# Designing a nanobody against CDGSH iron-sulfur domain-containing protein 1

Our target was CDGSH iron-sulfur domain-containing protein 1: MGLSSNSAVRVEWIAAVTFAAGTAALGYLAYKKFYAKENRTKAMVNLQIQKDNPKVVHAFDMEDLGDKAVYCRCWRSKKFPFCDGAHIKHNEETGDNVGPLIIKKKET

Our starting nanobody, numbered sequentially rather than by an antibody scheme, was: QVQLVESGGGLVQAGGSLRLSCAASGFSDDIFEMAWYRQAPGKEREWVAAILLLIDIIKYADSVKGRFTISRDNAKNTVYLQMNSLKPEDTAVYYCYVRDENSYWGQGTQVTVSA

A model of the two together, with the target as the first chain:
Amino acid sequence: MGLSSNSAVRVEWIAAVTFAAGTAALGYLAYKKFYAKENRTKAMVNLQIQKDNPKVVHAFDMEDLGDKAVYCRCWRSKKFPFCDGAHIKHNEETGDNVGPLIIKKKET
Amino acid sequence: QVQLVESGGGLVQAGGSLRLSCAASGFSDDIFEMAWYRQAPGKEREWVAAILLLIDIIKYADSVKGRFTISRDNAKNTVYLQMNSLKPEDTAVYYCYVRDENSYWGQGTQVTVSA
Repeated sequence: MGLSSNSAVRVEWIAAVTFAAGTAALGYLAYKKFYAKENRTKAMVNLQIQKDNPKVVHAFDMEDLGDKAVYCRCWRSKKFPFCDGAHIKHNEETGDNVGPLIIKKKET
Repeated sequence: QVQLVESGGGLVQAGGSLRLSCAASGFSDDIFEMAWYRQAPGKEREWVAAILLLIDIIKYADSVKGRFTISRDNAKNTVYLQMNSLKPEDTAVYYCYVRDENSYWGQGTQVTVSA
């Protein structure tokens, strides 16, 4: 029952614990990486428009607006920032209730 | 008072055709959208076709593209749904939907497509 016998058991136990902890840490990091990525994608409003631009902004002078303008609020329009009806498909696929922003002059 | 009156439903054999009509009256504001929805027993109401009047765009659900045609009569505020090549899966209550600032629904008309 020498010191080498006790030392070998301690070394194997330390190696097993170290391996288990390392495996758990790698599994946790991989889980966090995939889970965080999935959550960020689900939370995004703008999935595809001008992703090279750090912030998508459109501005119009009031004097340049015509009698009516119909703007996209779904971030799916191929004519963004104008509505092209893409919100209908978005609502059907997701169960959402998004519609456009309509700006128009009152009838006389 | 706003009223939507649907008509044109009925029983038809698969491969047949029906034309639905919805007469809209009592609107004091511009109409933004005219559409058709349908609801089969035990299912949620689903969109079928729409006319987005302010941008002059017509859209269809994928399940009806090429078979159904939505149209309107500007003078009468009437929207139509021409349904061709009907399938048993098209069996549902069809609802007219008209929107100004508010949403309005018709009472529905039954369409039944037998095999």

Every structure and every effect on binding here came from a prediction model, so take them as plausible estimates that nobody has measured.

## The CDR1 and CDR2 loops

We began with F32I and L52G. In the parent, meaning the best design so far, Phe32 of CDR1 lay against the target's Ile102 and Lys104, and Leu52 of CDR2 against the target's Ile88. Predicted affinity fell sharply. The model could not place this mutant reliably, perhaps because two greasy contacts had been cut back at once.

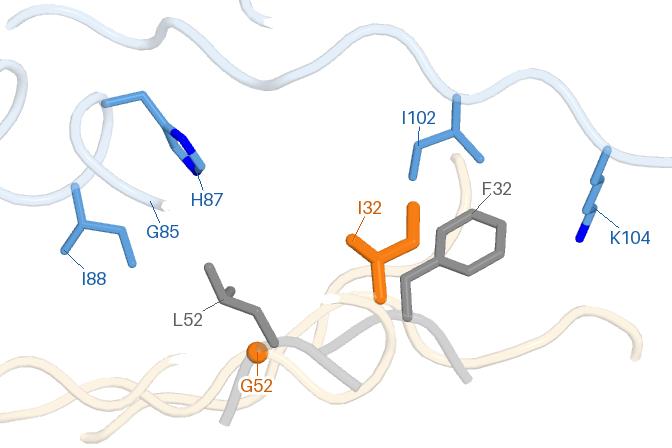
F32I and L52G beside the target's Ile88, Ile102 and Lys104, with old side chains gray, new ones orange and target residues blue. The close-ups each come from a single predicted structure, whose polar contacts are dashed; the text follows the consensus of the predictions, so the two can differ.

Next came D29G in CDR1 and N102H in the binder's CDR3, where neither original residue kept a consistent contact with the target. Predicted affinity was essentially unchanged. The replacements stayed clear of the target too, which probably explains the indifference, and we kept the parent.

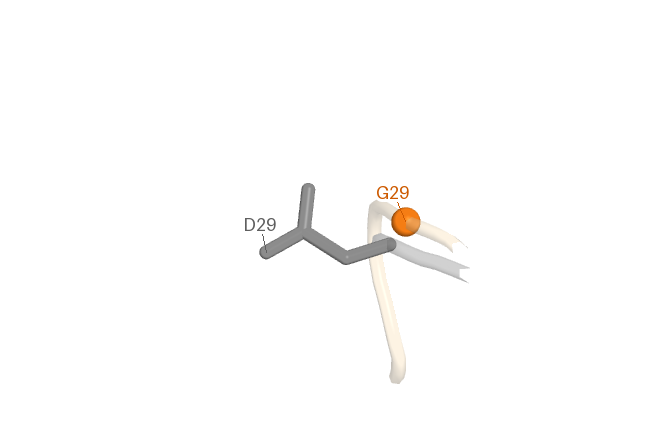
D29G, with no target residue near enough to be drawn.

## The acidic residues at the edges

Now consider D30S with I57T. The binder's Asp30 sat near the target's Glu107, one negative charge beside another, while Ile57 in CDR2 rested on the target's Asp84. This pair was predicted to strengthen binding, and it became the parent. Ser30 hydrogen-bonded to Glu107, and Thr57 only grazed Asp84. Trading repulsion for a hydrogen bond is a plausible explanation, although Thr57 may have contributed and the binder's Asp29 now lay near Glu107.

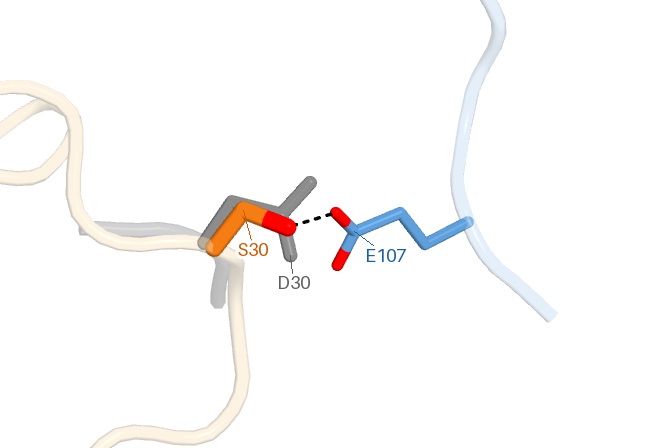
D30S next to the target's Glu107.

S30D and L54E then replaced that hydrogen-bonding serine and a CDR2 leucine touching the target's Lys68, Val70 and Ile102. Predicted affinity was lower. Yet Asp30 formed a salt bridge with the target's Lys104, Asp29 no longer crowded Glu107, and Glu54 still met Val70 and Ile102, with a backbone hydrogen bond to Lys68. Putting a charge against hydrophobic side chains, or losing the serine's bond, may have outweighed those gains.

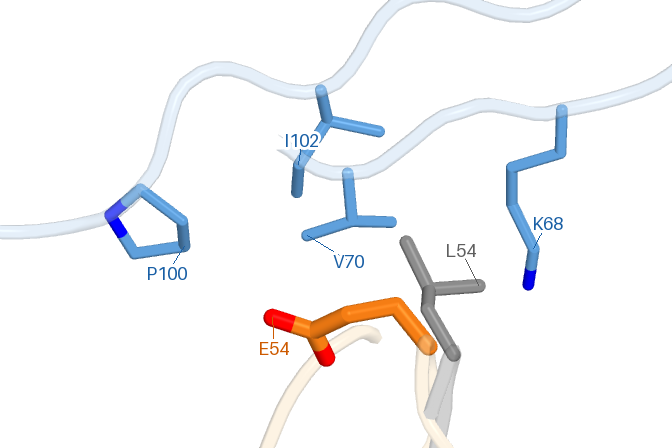
L54E among the target's Lys68, Val70, Pro100 and Ile102.

The next mutant combined D29H and K59L. Asp29 was the binder's acid near Glu107; Lys59, in CDR2, hydrogen-bonded to the backbone of the target's Asp84 and touched Gly85 and Ile88. Predicted affinity rose, and both mutations were carried forward. His29 just brushed Glu107, while Leu59 kept only the Gly85 contact. Notice that contacts were lost here, so the benefit may have come from easing charge repulsion, or from no longer holding a charged lysine at the interface.

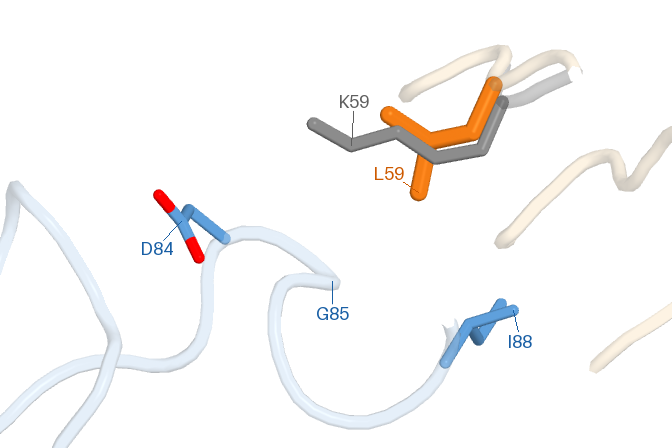
K59L beside the target's Asp84, Gly85 and Ile88.

## The hydrophobic contacts around Val70, Ile88 and Ile102

I55D and T57V both lay in CDR2, where Ile55 nestled against the target's Val70, Cys83 and Asp84, and Thr57 skimmed Asp84. The mutations were predicted to weaken binding greatly. No dependable complex emerged, but an aspartate at 55 would presumably lose hydrophobic packing and face another acid.

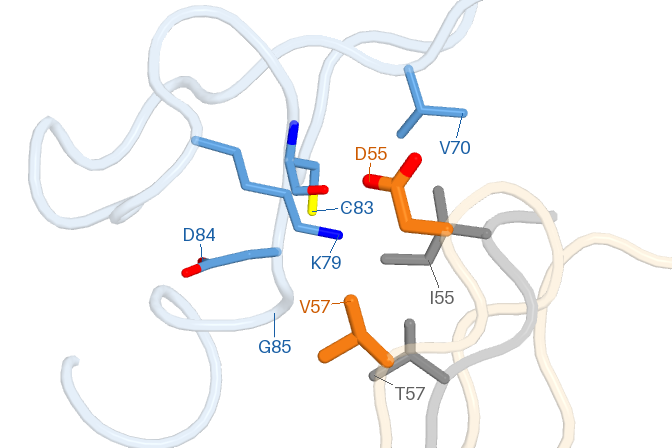
I55D and T57V near the target's Val70, Cys83 and Asp84.

With F32V and L52F, we returned to the binder's Phe32, on the target's Ile102 and Lys104, and Leu52, on Ile88. Predicted affinity was much lower. Val32 hardly reached its partners. Phe52 touched both His87 and Ile88 of the target, but the binder's framework Trp47 lost its backbone hydrogen bond to the target's Glu92. Shrinking one side chain and enlarging the other may have disturbed how the nanobody sat.

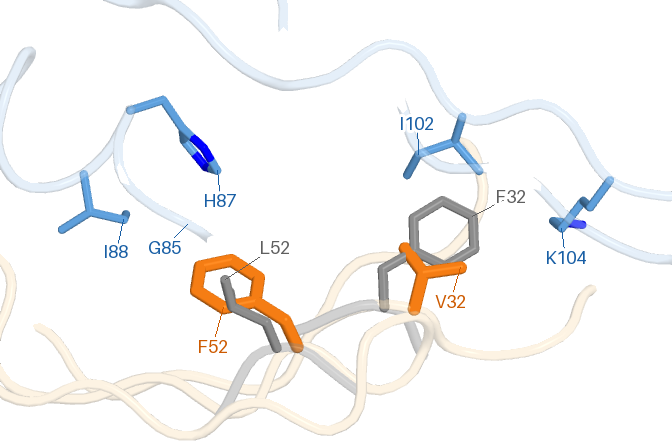
L52F and F32V with the target's His87, Ile88, Ile102 and Lys104.

Then came E33M and I55V. The binder's Glu33 made only glancing contact with the target's Ile88, while Ile55 met Val70, Cys83 and Asp84. Predicted affinity dropped steeply, and the model found no convincing arrangement. Valine is just one carbon smaller than isoleucine, so the fit at 55 may be exacting, though the methionine could also be responsible.

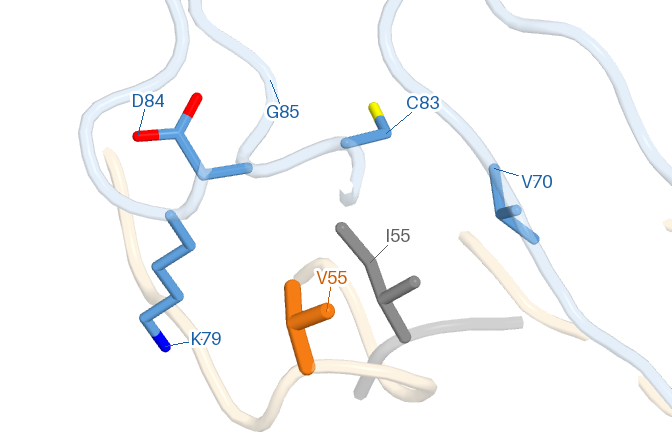
I55V beside the target's Val70, Cys83 and Asp84.

L52F and L54G altered two CDR2 leucines, the first touching the target's Ile88 and the second Lys68, Val70 and Ile102. This mutant was predicted to bind far more weakly, and its position on the target was uncertain. Glycine leaves no side chain to cover Val70 and Ile102, and it may also have loosened the loop.

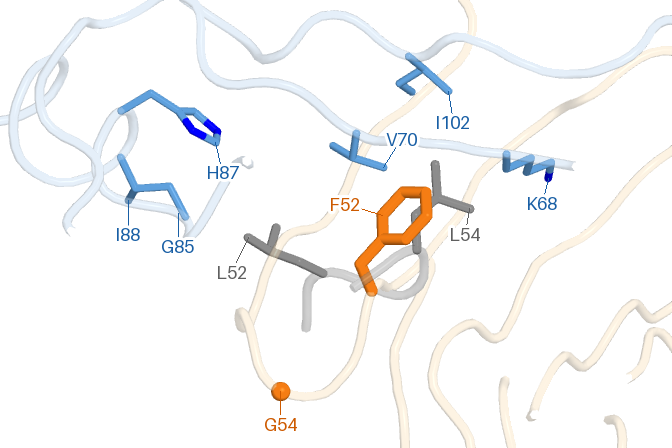
L52F and L54G near the target's Lys68, Val70, Ile88 and Ile102.

What about F32W with E33V? The binder's Phe32 leaned on the target's Ile102 and Lys104, and Glu33 lightly touched Ile88. Predicted affinity fell a long way. Trp32 kept both partners and Val33 had no lasting contact, so the contacts do little to explain a loss this large.

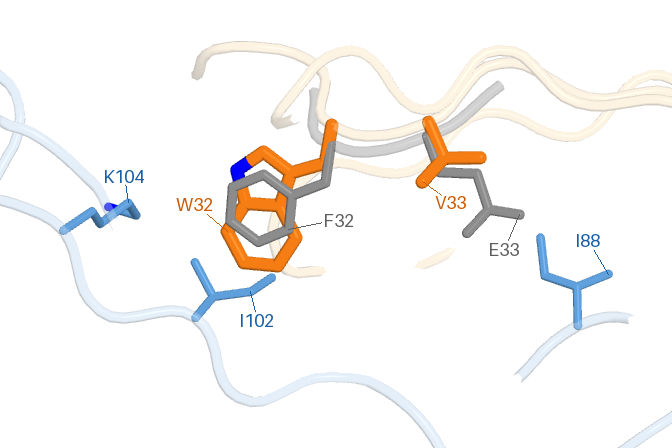
F32W and E33V with the target's Ile88, Ile102 and Lys104.

H29V, S30K, F32S and L52N arrived together. The binder's His29 brushed the target's Glu107, and Ser30 held that residue through backbone and side-chain hydrogen bonds; Phe32 covered Ile102 and Lys104, and Leu52 covered Ile88. Predicted affinity was far lower, with no trustworthy placement. Making two hydrophobic contacts small and polar probably cost more than a lysine near Glu107 could repay.

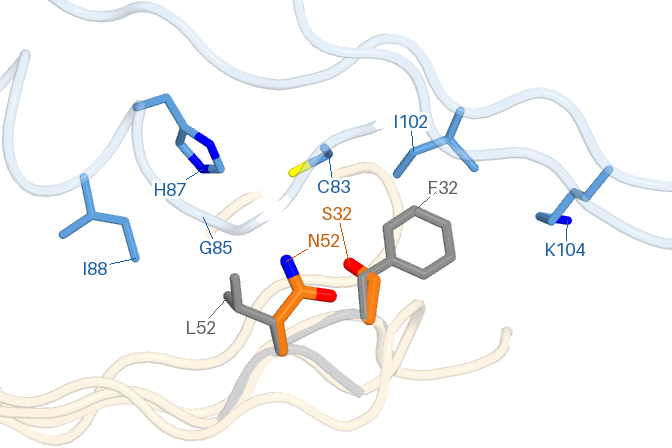
L52N and F32S, with the mutant laid onto the parent's pose, near the target's Ile88, Ile102 and Lys104.

## CDR2 and the surface from Lys68 to Glu107

Another mutant carried S28E in CDR1, L54I in CDR2, and R99N and D100Q in CDR3. Of the original residues, only Leu54 consistently touched the target, at Lys68, Val70 and Ile102. Predicted affinity was higher, and all four mutations passed into the parent.

Ile54 kept Val70 and Ile102 and made a backbone hydrogen bond to Lys68, while the other three new residues stayed off the target. Meanwhile the binder's His29 settled against Glu107 and hydrogen-bonded to it. The branched isoleucine may have seated the loops better, but we cannot separate its effect from the others.

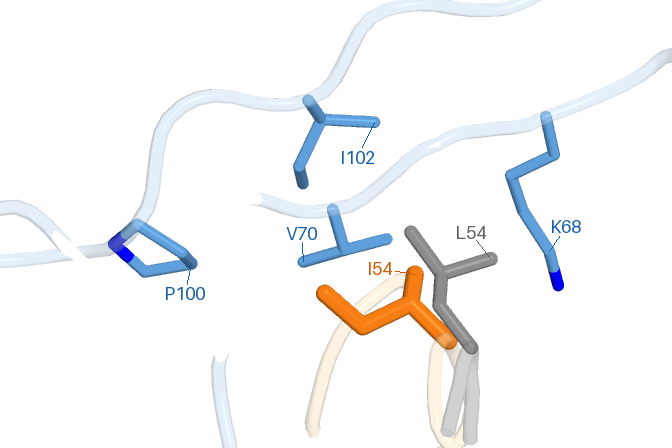
L54I among the target's Lys68, Val70, Pro100 and Ile102.

We followed with H29D, I54L, L59K and N102H. The binder's His29 was bonded to the target's Glu107, Ile54 met Lys68, Val70 and Ile102, Leu59 touched Gly85, and the binder's Asn102 was free. The set was predicted to weaken binding.

Asp29 gained a salt bridge to the target's Lys104 but again sat near Glu107. Leu54 lost Val70, Lys59 recovered its Asp84 backbone bond and Ile88 contact, and His102 remained free. Renewed repulsion and thinner packing seem the likeliest causes.

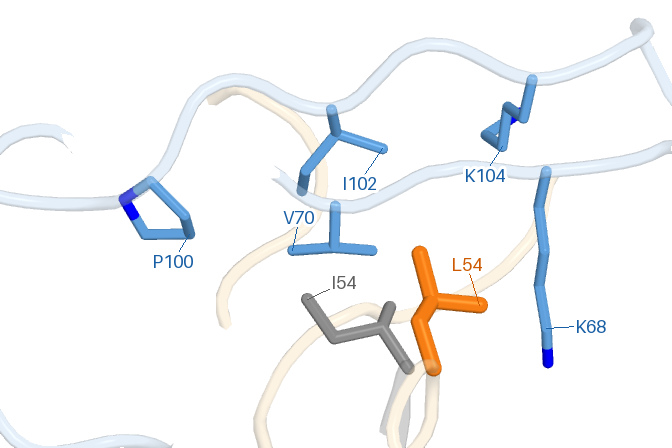
I54L with the target's Lys68, Val70, Ile102 and Lys104.

L52V and I55S changed the binder's leucine on the target's Ile88 and its isoleucine on Val70, Cys83 and Asp84. Down went predicted affinity, by a wide margin, and the model could not settle on a complex. Both replacements were smaller and one was polar, so CDR2 probably no longer filled the surface it faced.

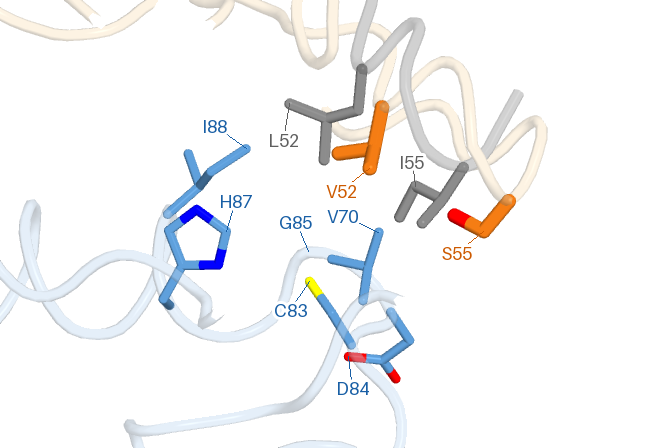
I55S and L52V near the target's Val70, Cys83, Asp84 and Ile88.

In the mutant with F32S and I54Y, the binder's Phe32 had been against the target's Ile102 and Lys104, and Ile54 against Val70 and Ile102, with its backbone bonded to Lys68. Predicted affinity fell. Tyr54 lost that bond but touched Val70, His87, Pro100 and Ile102, hydrogen-bonding to His87. Ser32 scarcely reached Ile102, and Glu107 lost its contacts with His29 and the Ser30 backbone. The tyrosine's wider reach apparently could not offset a loosened CDR1.

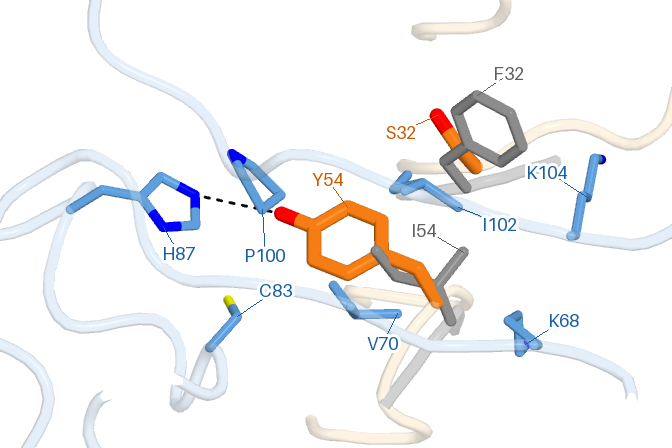
I54Y and F32S with the target's Val70, His87, Pro100, Ile102 and Lys104.

H29F, I54V, I55V and L59I replaced the binder's histidine at the target's Glu107, its two isoleucines flanking Val70, and its leucine on Gly85. These were predicted to weaken binding severely, and no reliable structure resulted. Phenylalanine cannot reproduce the histidine's side-chain hydrogen bonding, and two shorter side chains may have left gaps around Val70.

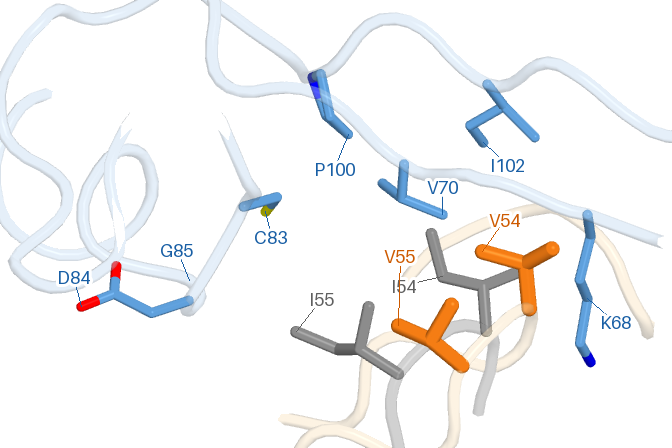
I54V and I55V near the target's Val70, Cys83, Asp84 and Ile102.

## The whole interface

The best design carried S28E, D29H, D30S, L54I, I57T, K59L, R99N and D100Q. Its predicted affinity was far higher than at the start, although the model was only moderately confident of the interface.

Here is its sequence: QVQLVESGGGLVQAGGSLRLSCAASGFEHSIFEMAWYRQAPGKEREWVAAILLIIDTILYADSVKGRFTISRDNAKNTVYLQMNSLKPEDTAVYYCYVNQENSYWGQGTQVTVSA

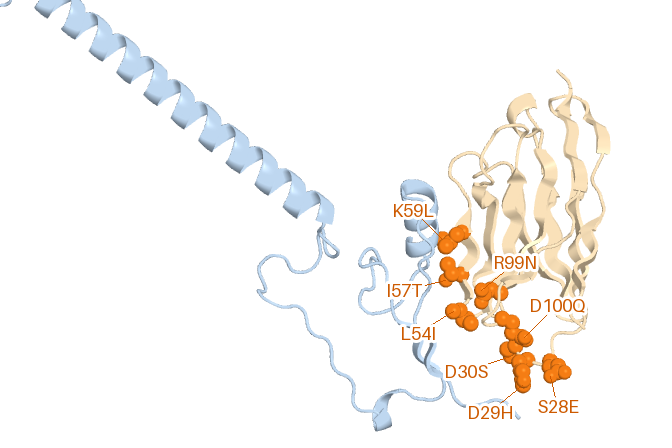
The final complex, with the target pale blue, the binder pale orange and side chains that differ from the start as orange spheres.

So what did this target want? Mutations always came in groups, which makes each preference an inference. The predictions favored hydrophobic side chains of closely matched size: the binder's Phe32 on the target's Ile102 and Lys104, Leu52 on Ile88, Ile54 on Val70 and Ile102, and Ile55 on Val70, Cys83 and Asp84. Every mutant that altered position 32, 52 or 55 had lower predicted affinity, even with conservative replacements. The binder's Trp47, never mutated, added contacts with the target's Ile88 and Glu92.

At the edge, the predictions favored hydrogen-bond donors without negative charge, His29 and Ser30, facing the target's Glu107, and an uncharged Leu59 over Gly85. They argued against acids at binder positions 29 and 30, even when these reached Lys104, and against putting charge into the hydrophobic CDR2 contacts or shrinking them. Above all, they favored preserving that close hydrophobic fit while removing repulsion around it.